Q: The target is LexA repressor DNA-binding domain-containing protein, and the design is a 64-residue minibinder.
Target sequence: MKWMQFIKNRRINMKDLTPRQQDLLQFIIAFKQTNGYSPTCREMRTGINTKSKSHIEQMLDTLEDKKYIKIKHRKGMPSIIKICKFPELNLD
Starting binder sequence: MSIEEILKGLTKKQQRLFRLMIAGMRIGQMRAARERGEEIPASQITPTPEQLERYARTVREELQ

This is the structural model for those sequences.
């Protein structure tokens, strides 16, 4: 239910993002909704059909700079991506 | 209902999110299979009717 609530709260359009940045954000949200954890970079590349790891990293930096996500880096473990544009709770 | 029938009842924005939810489910199941030592192509991973209903309801409520 909080996942669905978060999706509703994102009804505001994403005017400050390029189409590819919107695709990546929407994929991260959908992946977390269906699987319950954050996608890896490889999974993100597959999900938005891009070959470029550096392009994913640049888009993630932009999404974080604009406060749509927060990336929690963990020593020796995969990073956690939190969706931050809307209020509330840990979504990963 | 089939995926195609559900899509006909959705707007283009709803269709995009619906397809992304299916893709995310498939990619996650492929990782789970790899952790079990299996390689399963995405085409073999079929959403259940319950998953399709849940995803369709989600996109309708979100993008009315």
């Amino acid at each position: 239910m909080k996942w669905m609530q978060f999706i509703k709260n994102r009804r505001i359009n994403m005017k400050d993002l390029t189409p590819r940045q919107q695709d990546l954000l929407q994929f991260i949200i959908a992946f977390k909704q269906t699987n319950g954890y954050s996608p890896t970079c490889r999974e993100m590349r597959t999900g938005i059909n891009t070959k470029s790891k550096s392009h994913i990293e640049q888009m993630l930096d932009t999404l974080e700079d604009k406060k749509y996500i927060k990336i929690k880096h963990r020593k020796g473990m995969p990073s956690i991506i939190k969706i931050c544009k809307f209020p509330e709770l840990n979504l990963d | 209902m089939s995926i195609e029938e559900i899509l006909k009842g959705l707007t283009k924005k709803q269709q995009r999110l619906f397809r992304l939810m299916i893709a995310g489910m498939r990619i996650g199941q492929m990782r789970a299979a790899r952790e079990r030592g299996e390689e399963i192509p995405a085409s073999q991973i079929t959403p259940t009717p319950e998953q399709l209903e849940r995803y369709a309801r989600t996109v309708r409520e979100e993008l009315q």
Every structure here is computed, and so is every effect on binding, judged from how a structure prediction model scores the interface rather than from any measurement. The first trial is I27H, in the binder's second helix. How does it fare?

A: It is predicted to be deleterious, so the starting design stays the baseline. Ile27 of the binder packs against the target's Phe27, Phe31, Glu43 and Thr46. The prediction gives His27 no dependable placement, so its new contacts cannot be read. A likely reason is polarity: histidine is a poorer match than isoleucine for a pocket lined by two phenylalanines.

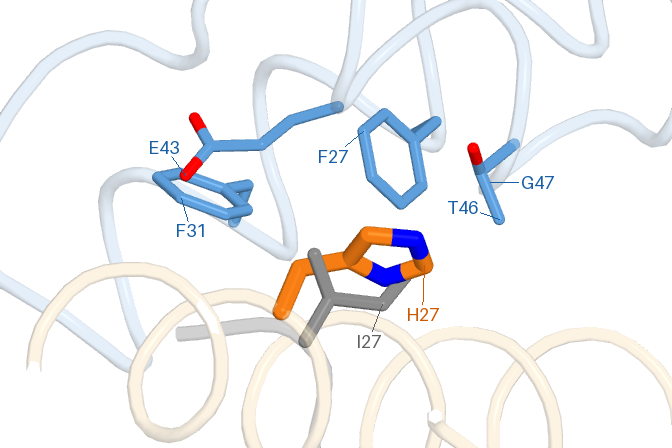
Close-up of I27H, with the old side chain in gray, the new one in orange and the target's Phe27, Phe31, Glu43, Thr46 and Gly47 in blue. In every panel, a dashed line is a polar contact in that particular model; the text goes by what most predictions agree on, which may be fewer bonds.

Q: The next trial makes two replacements: R16E in helix 2 and E61I in helix 3. What happens?

A: The pair ranks worse, and neither replacement is kept. In the baseline, Arg16 lightly touches the target's Asp23 and Gln26, while Glu61 grazes Lys8. Neither new side chain is placed with confidence. Charge offers a plausible reason, since glutamate at 16 would face Asp23 with a matching negative charge, and isoleucine at 61 gives up a negative charge near a lysine. The trial cannot say which replacement matters more.

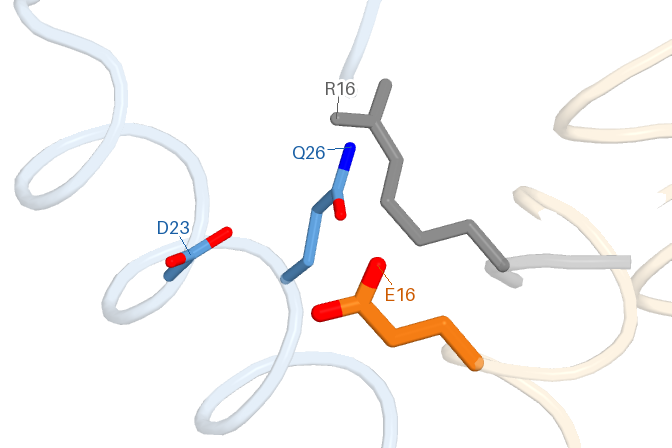
Close-up of R16E, with the target's Asp23 and Gln26.

Q: What about G28W, also in helix 2?

A: It is expected to hurt, and Gly28 stays. The glycine sits close to the target's Phe31, Asn35 and Tyr37, making only slight contact. Trp28 has no reliable position in the prediction. Size is the probable problem: glycine has no side chain, and tryptophan has the largest of all.

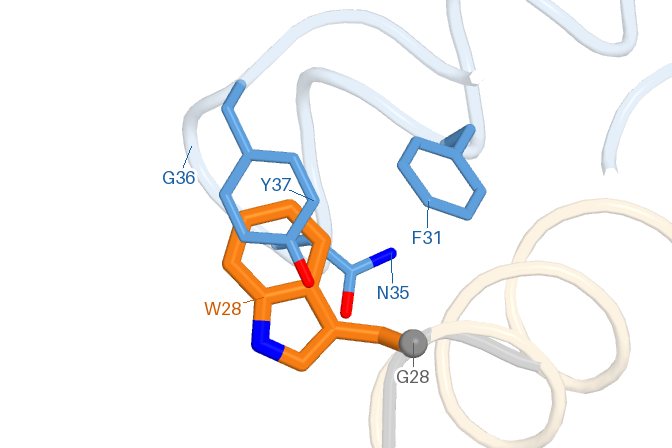
Close-up of G28W, the variant laid onto the earlier design's pose, with the target's Phe31, Asn35, Gly36 and Tyr37.

Q: Next is L17F, nearer the start of helix 2. Does it change the ranking?

A: Yes, it is predicted to be a far stronger binder, and Phe17 joins the baseline. Leu17 makes no lasting contact with the target, whereas Phe17 packs against Ile29 and Ala30. The larger aromatic side chain probably reaches a greasy patch that leucine leaves uncovered.

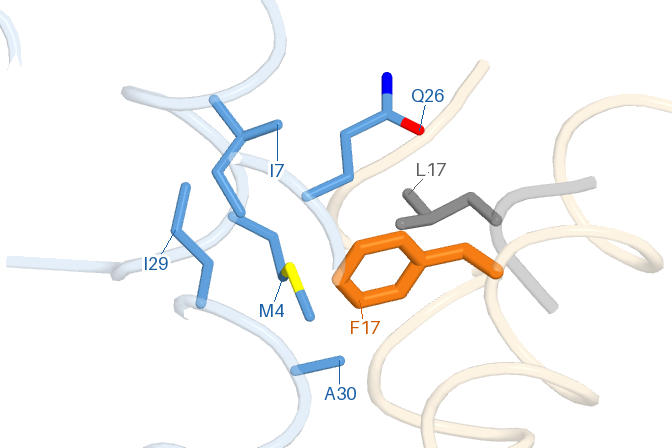
Close-up of L17F, with the target's Met4, Ile7, Gln26, Ile29 and Ala30.

Q: With Phe17 in place, the next trial pairs M21Q with G24S, both in helix 2. How do they do?

A: Predicted affinity is much lower, and both are dropped. Met21 packs against the target's Gln33 and Thr34, but Gln21 makes only weak contact there and with Ala30. Ser24 keeps the backbone hydrogen bond to Asn35, and its side chain adds one to the backbone of Phe31. Even so, the backbone hydrogen bond from the binder's Met25 to Thr34 disappears. Swapping greasy methionine for polar glutamine may be part of the cost, but the two effects cannot be separated.

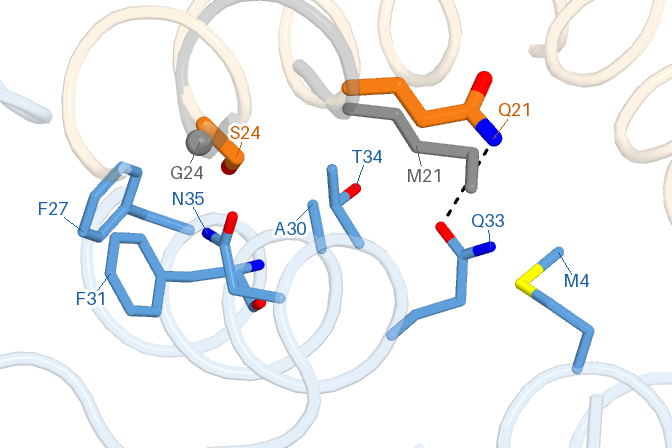
Close-up of M21Q and G24S, with the target's Met4, Phe27, Ala30, Phe31, Gln33, Thr34 and Asn35.

Q: Then come M25S and R31I together, again in helix 2. What is the result?

A: This pair is also predicted to be strongly deleterious, and the baseline is unchanged. Met25 makes a backbone hydrogen bond to the target's Thr34. Arg31 packs against Tyr37 and Glu43 and forms a salt bridge with Glu43. Neither new residue has a trustworthy placement. Isoleucine carries no charge, so it cannot replace that salt bridge, which may explain some of the loss.

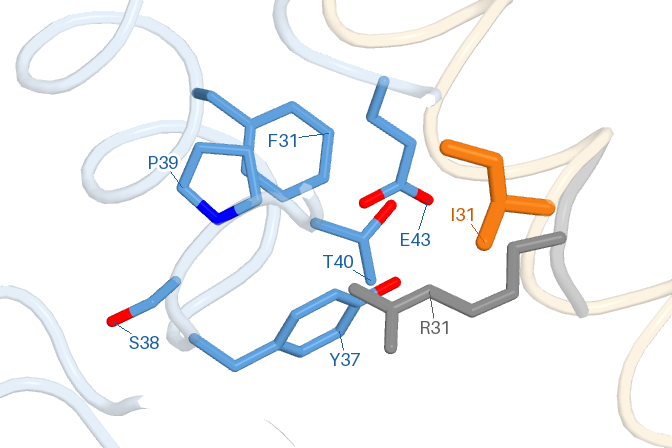
Close-up of R31I, the variant laid onto the earlier design's pose, with the target's Phe31, Tyr37, Ser38, Pro39, Thr40 and Glu43.

Q: Moving to helix 3, what does T58L do?

A: It is predicted to be roughly neutral, so Thr58 remains. Threonine just brushes the target's Gln33, and Leu58 packs against it more fully. The extra contact may count for little because a greasy leucine gains only modestly from a polar glutamine.

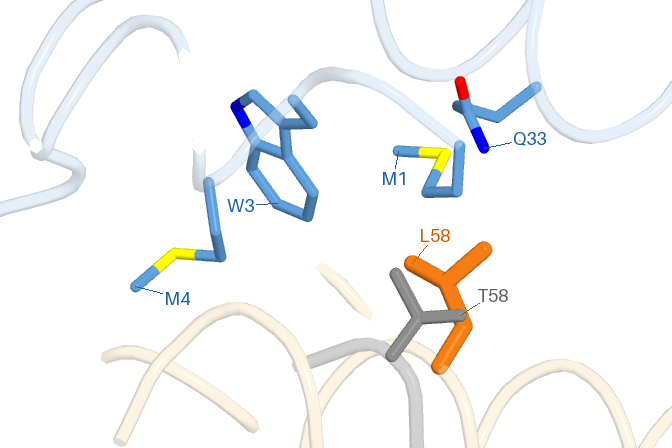
Close-up of T58L, with the target's Met1, Trp3, Met4 and Gln33.

Q: Position 28 comes up again, this time as G28Y. Where does it rank?

A: Far worse than the baseline, so glycine stays. Gly28 lies lightly against the target's Phe31, Asn35, Tyr37 and Glu43, and Tyr28 cannot be placed with confidence. As with tryptophan, the sheer bulk of the new side chain is the likeliest trouble.

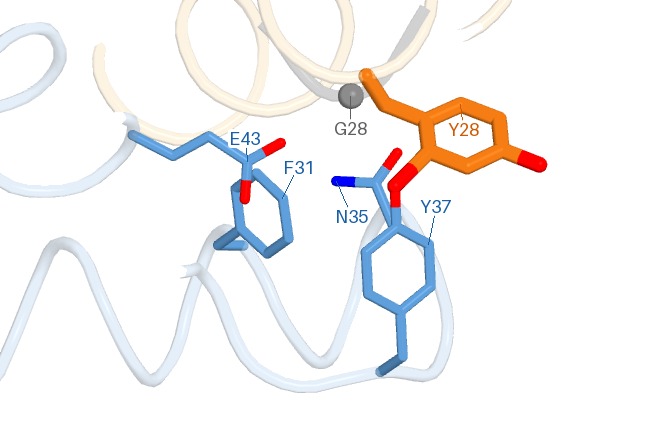
Close-up of G28Y, with the target's Phe31, Asn35, Tyr37 and Glu43.

Q: What about Y55R, in helix 3?

A: It is expected to be a much weaker binder, and Tyr55 is retained. Both the tyrosine and the arginine pack against the target's Thr34, so the direct contact survives. The losses are elsewhere in the binder: Met21 no longer packs against Thr34, Met25 loses its backbone hydrogen bond to Thr34, and Arg31 stops packing against Glu43. A flexible, charged side chain is probably a poor stand-in for a broad aromatic ring here.

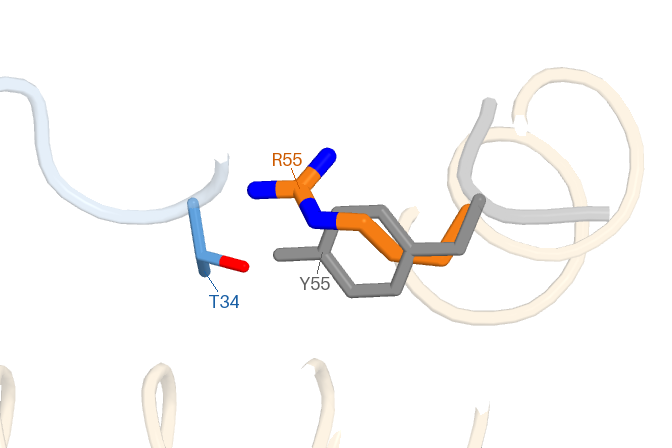
Close-up of Y55R, with the target's Thr34.

Q: Next is L63P, in the loop at the binder's C-terminal end. Does it matter?

A: Hardly: predicted affinity is about the same, and Leu63 stays. Neither leucine nor proline makes a lasting contact with the target. Elsewhere, the binder's Gln14 gains a hydrogen bond to the target's Asn90, while Glu62 gives up its packing against Met4. With no contact of its own to lose, position 63 plausibly has little direct influence.

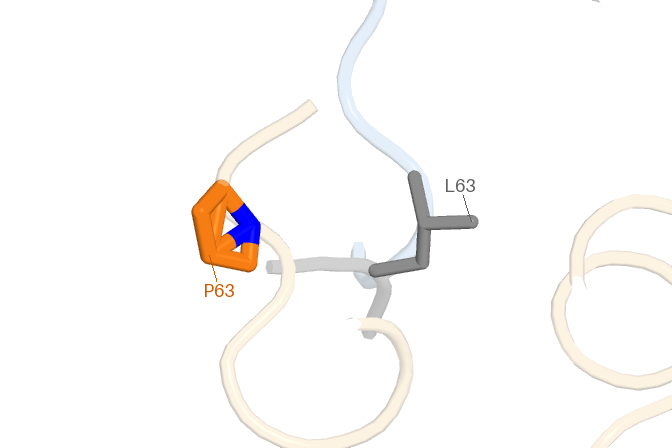
Close-up of L63P, the old binder laid onto the new pose, with no target residue close enough to be drawn.

Q: The following trial combines R16Q and R31A, both in helix 2. What does the prediction say?

A: The pair ranks far worse and is not carried forward. In this baseline Arg16 has no steady partner, while Arg31 packs against the target's Tyr37 and Glu43 and keeps its salt bridge with Glu43. Gln16 and Ala31 both lack a dependable placement. Alanine is short and uncharged, so losing the salt bridge is a reasonable suspect, though not an isolated one.

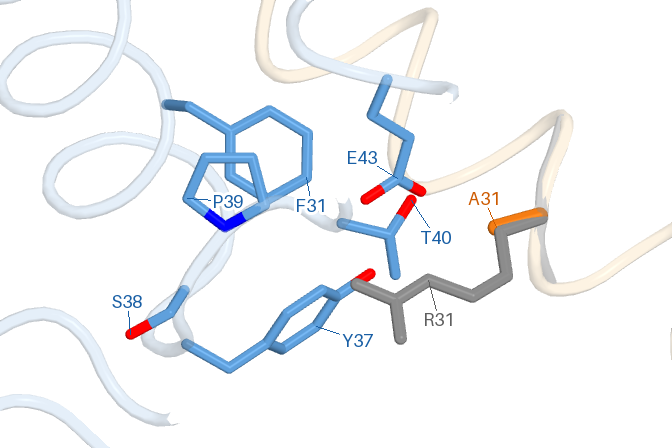
Close-up of R31A, the variant laid onto the earlier design's pose, with the target's Phe31, Tyr37, Ser38, Pro39, Thr40 and Glu43.

Q: How do M21L and R34M do together in helix 2?

A: They are predicted to hurt badly, so Met21 and Arg34 both remain. Met21 packs against the target's Gln33 and Thr34. Arg34 packs against Arg42 despite their like charges. Neither replacement is confidently placed, and the contacts do not show why the loss is so large or which change drives it.

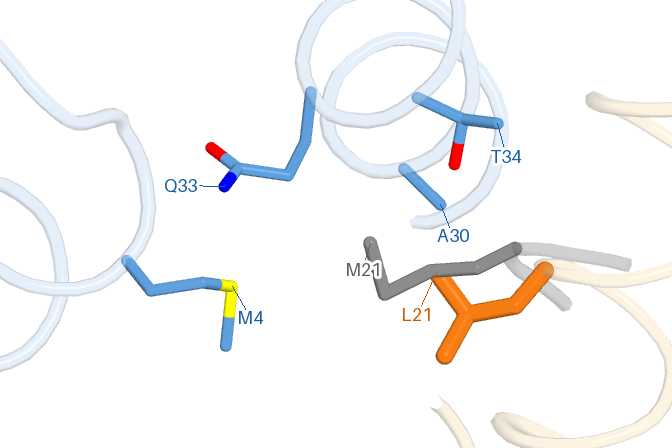
Close-up of M21L, with the target's Met4, Ala30, Gln33 and Thr34.

Q: Now R34L at helix 2 is paired with E61A at helix 3. What is the outcome?

A: The pair is predicted to be deleterious, and the baseline holds. Arg34's packing against the target's Arg42 is gone, and Leu34 finds no steady contact to replace it. Position 61 has none before or after, while the neighboring Glu62 stops packing against Met4. Removing a like-charge pair might be expected to help, so the result is not fully explained; perhaps arginine's long side chain is useful for its reach.

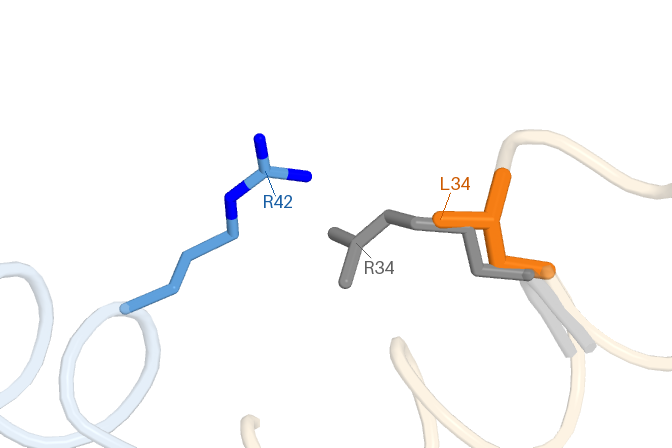
Close-up of R34L, with the target's Arg42.

Q: R34I tests that position alone. Where does it land?

A: Much lower in predicted affinity, so Arg34 stays once more. Ile34 also makes no lasting contact with the target, and the packing against Arg42 is lost. This single replacement shows that the prediction favors arginine over isoleucine here, even beside another positive charge. The lost reach is again only a partial explanation.

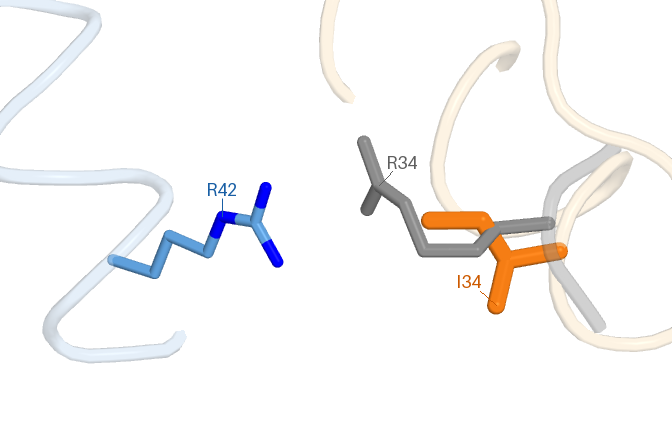
Close-up of R34I, with the target's Arg42.

Q: The next trial joins L20F in helix 2 with E62M in helix 3. What do they do?

A: Together they are predicted to be beneficial, and both enter the baseline alongside Phe17. Leu20 packs against the target's Gln26; Phe20 packs against Asp23, Gln26, Phe27 and Ile48. Glu62 packs against Met4 and hydrogen-bonds to its backbone, whereas Met62 packs against Ile7 and Ile12. Arg31's packing against Glu43 is lost. More greasy surface meeting greasy target residues is a sensible reason, but the credit belongs to the pair.

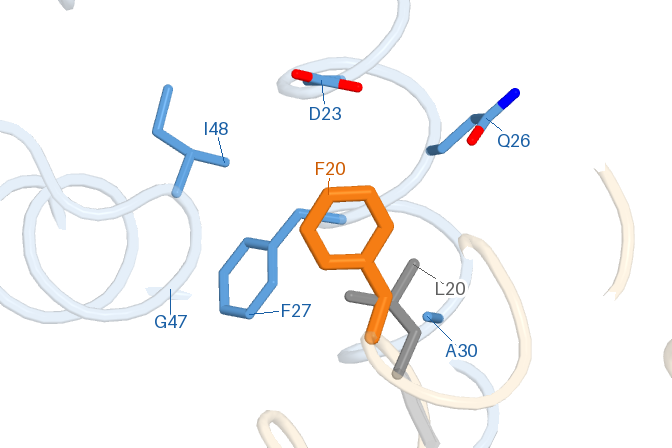
Close-up of L20F, with the target's Asp23, Gln26, Phe27, Ala30, Gly47 and Ile48.

Q: On this new baseline, R16N and Y55H are tried together. How do they rank?

A: Far worse, and neither is kept. Arg16 now forms a salt bridge with the target's Asp23; Asn16 hydrogen-bonds to Gln26 instead. Tyr55 and His55 both pack against Thr34. The binder also settles differently on the target, so the contacts are harder to compare. Losing the salt bridge may contribute, but the trial does not separate the two positions.

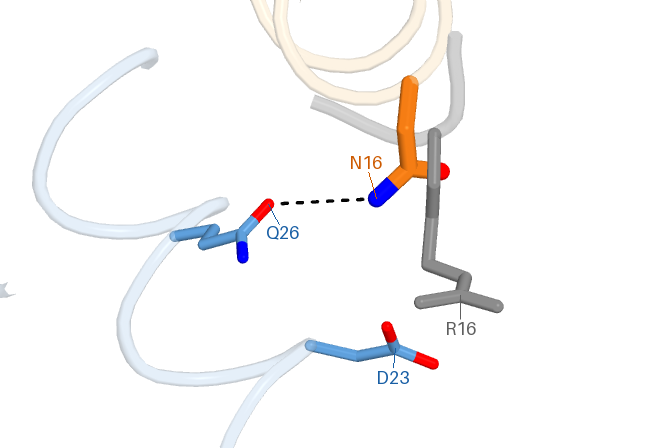
Close-up of R16N, with the target's Asp23 and Gln26.

Q: And I27L with T58L?

A: The pair is predicted to be close to neutral, and the baseline stands. Leu27 keeps the packing against the target's Phe27, Glu43 and Thr46 but loses Phe31. Position 58 trades Trp3 for Gln33, and the binder's Arg31 gains a hydrogen bond to the backbone of Ser38. Leucine is about as greasy as isoleucine, which may be why so little changes.

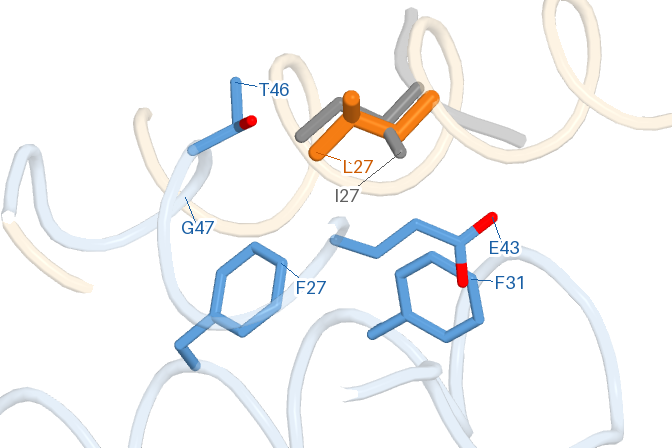
Close-up of I27L, with the target's Phe27, Phe31, Glu43, Thr46 and Gly47.

Q: Which design is best overall?

A: The one carrying L17F, L20F and E62M, which is predicted to be a far stronger binder than the start. Whether it really binds is unknown.
Final binder sequence: MSIEEILKGLTKKQQRFFRFMIAGMRIGQMRAARERGEEIPASQITPTPEQLERYARTVREMLQ

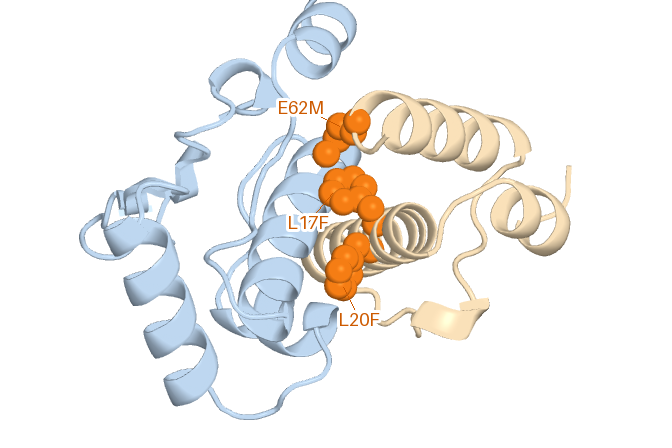
The whole final complex, with the target in pale blue, the binder in pale orange and the side chains that differ from the start shown as orange spheres.

Q: So what does this target want from a binder?

A: The predictions favor a greasy face along helix 2, with charges at its edges. Position 17 wants a large aromatic side chain to cover Ile29 and Ala30, the clearest lesson because L17F is tested alone. Phenylalanine at 20, near Phe27 and Ile48, and methionine at 62, near Ile7 and Ile12, look favorable as a pair. Position 27 suits a greasy, branched side chain: isoleucine or leucine seems acceptable, histidine does not.

Position 28 should stay glycine, since both bulky aromatics rank worse. Tyrosine is favored at 55, where arginine alone is strongly unfavorable; histidine is tested only alongside another change. Arginine is also favored at 34, although the contacts only partly explain why.

Arginines at 16 and 31 can pair with the target's Asp23 and Glu43. Replacing them always coincides with a worse ranking, but always with a second change, so their individual worth is unproven. The same caution covers Met21, Gly24 and Met25. Positions 58 and 63 look tolerant of the changes tried. The main things to avoid are bulk at 28, a polar side chain at 27, and giving up the arginine at 34 simply because another arginine is nearby.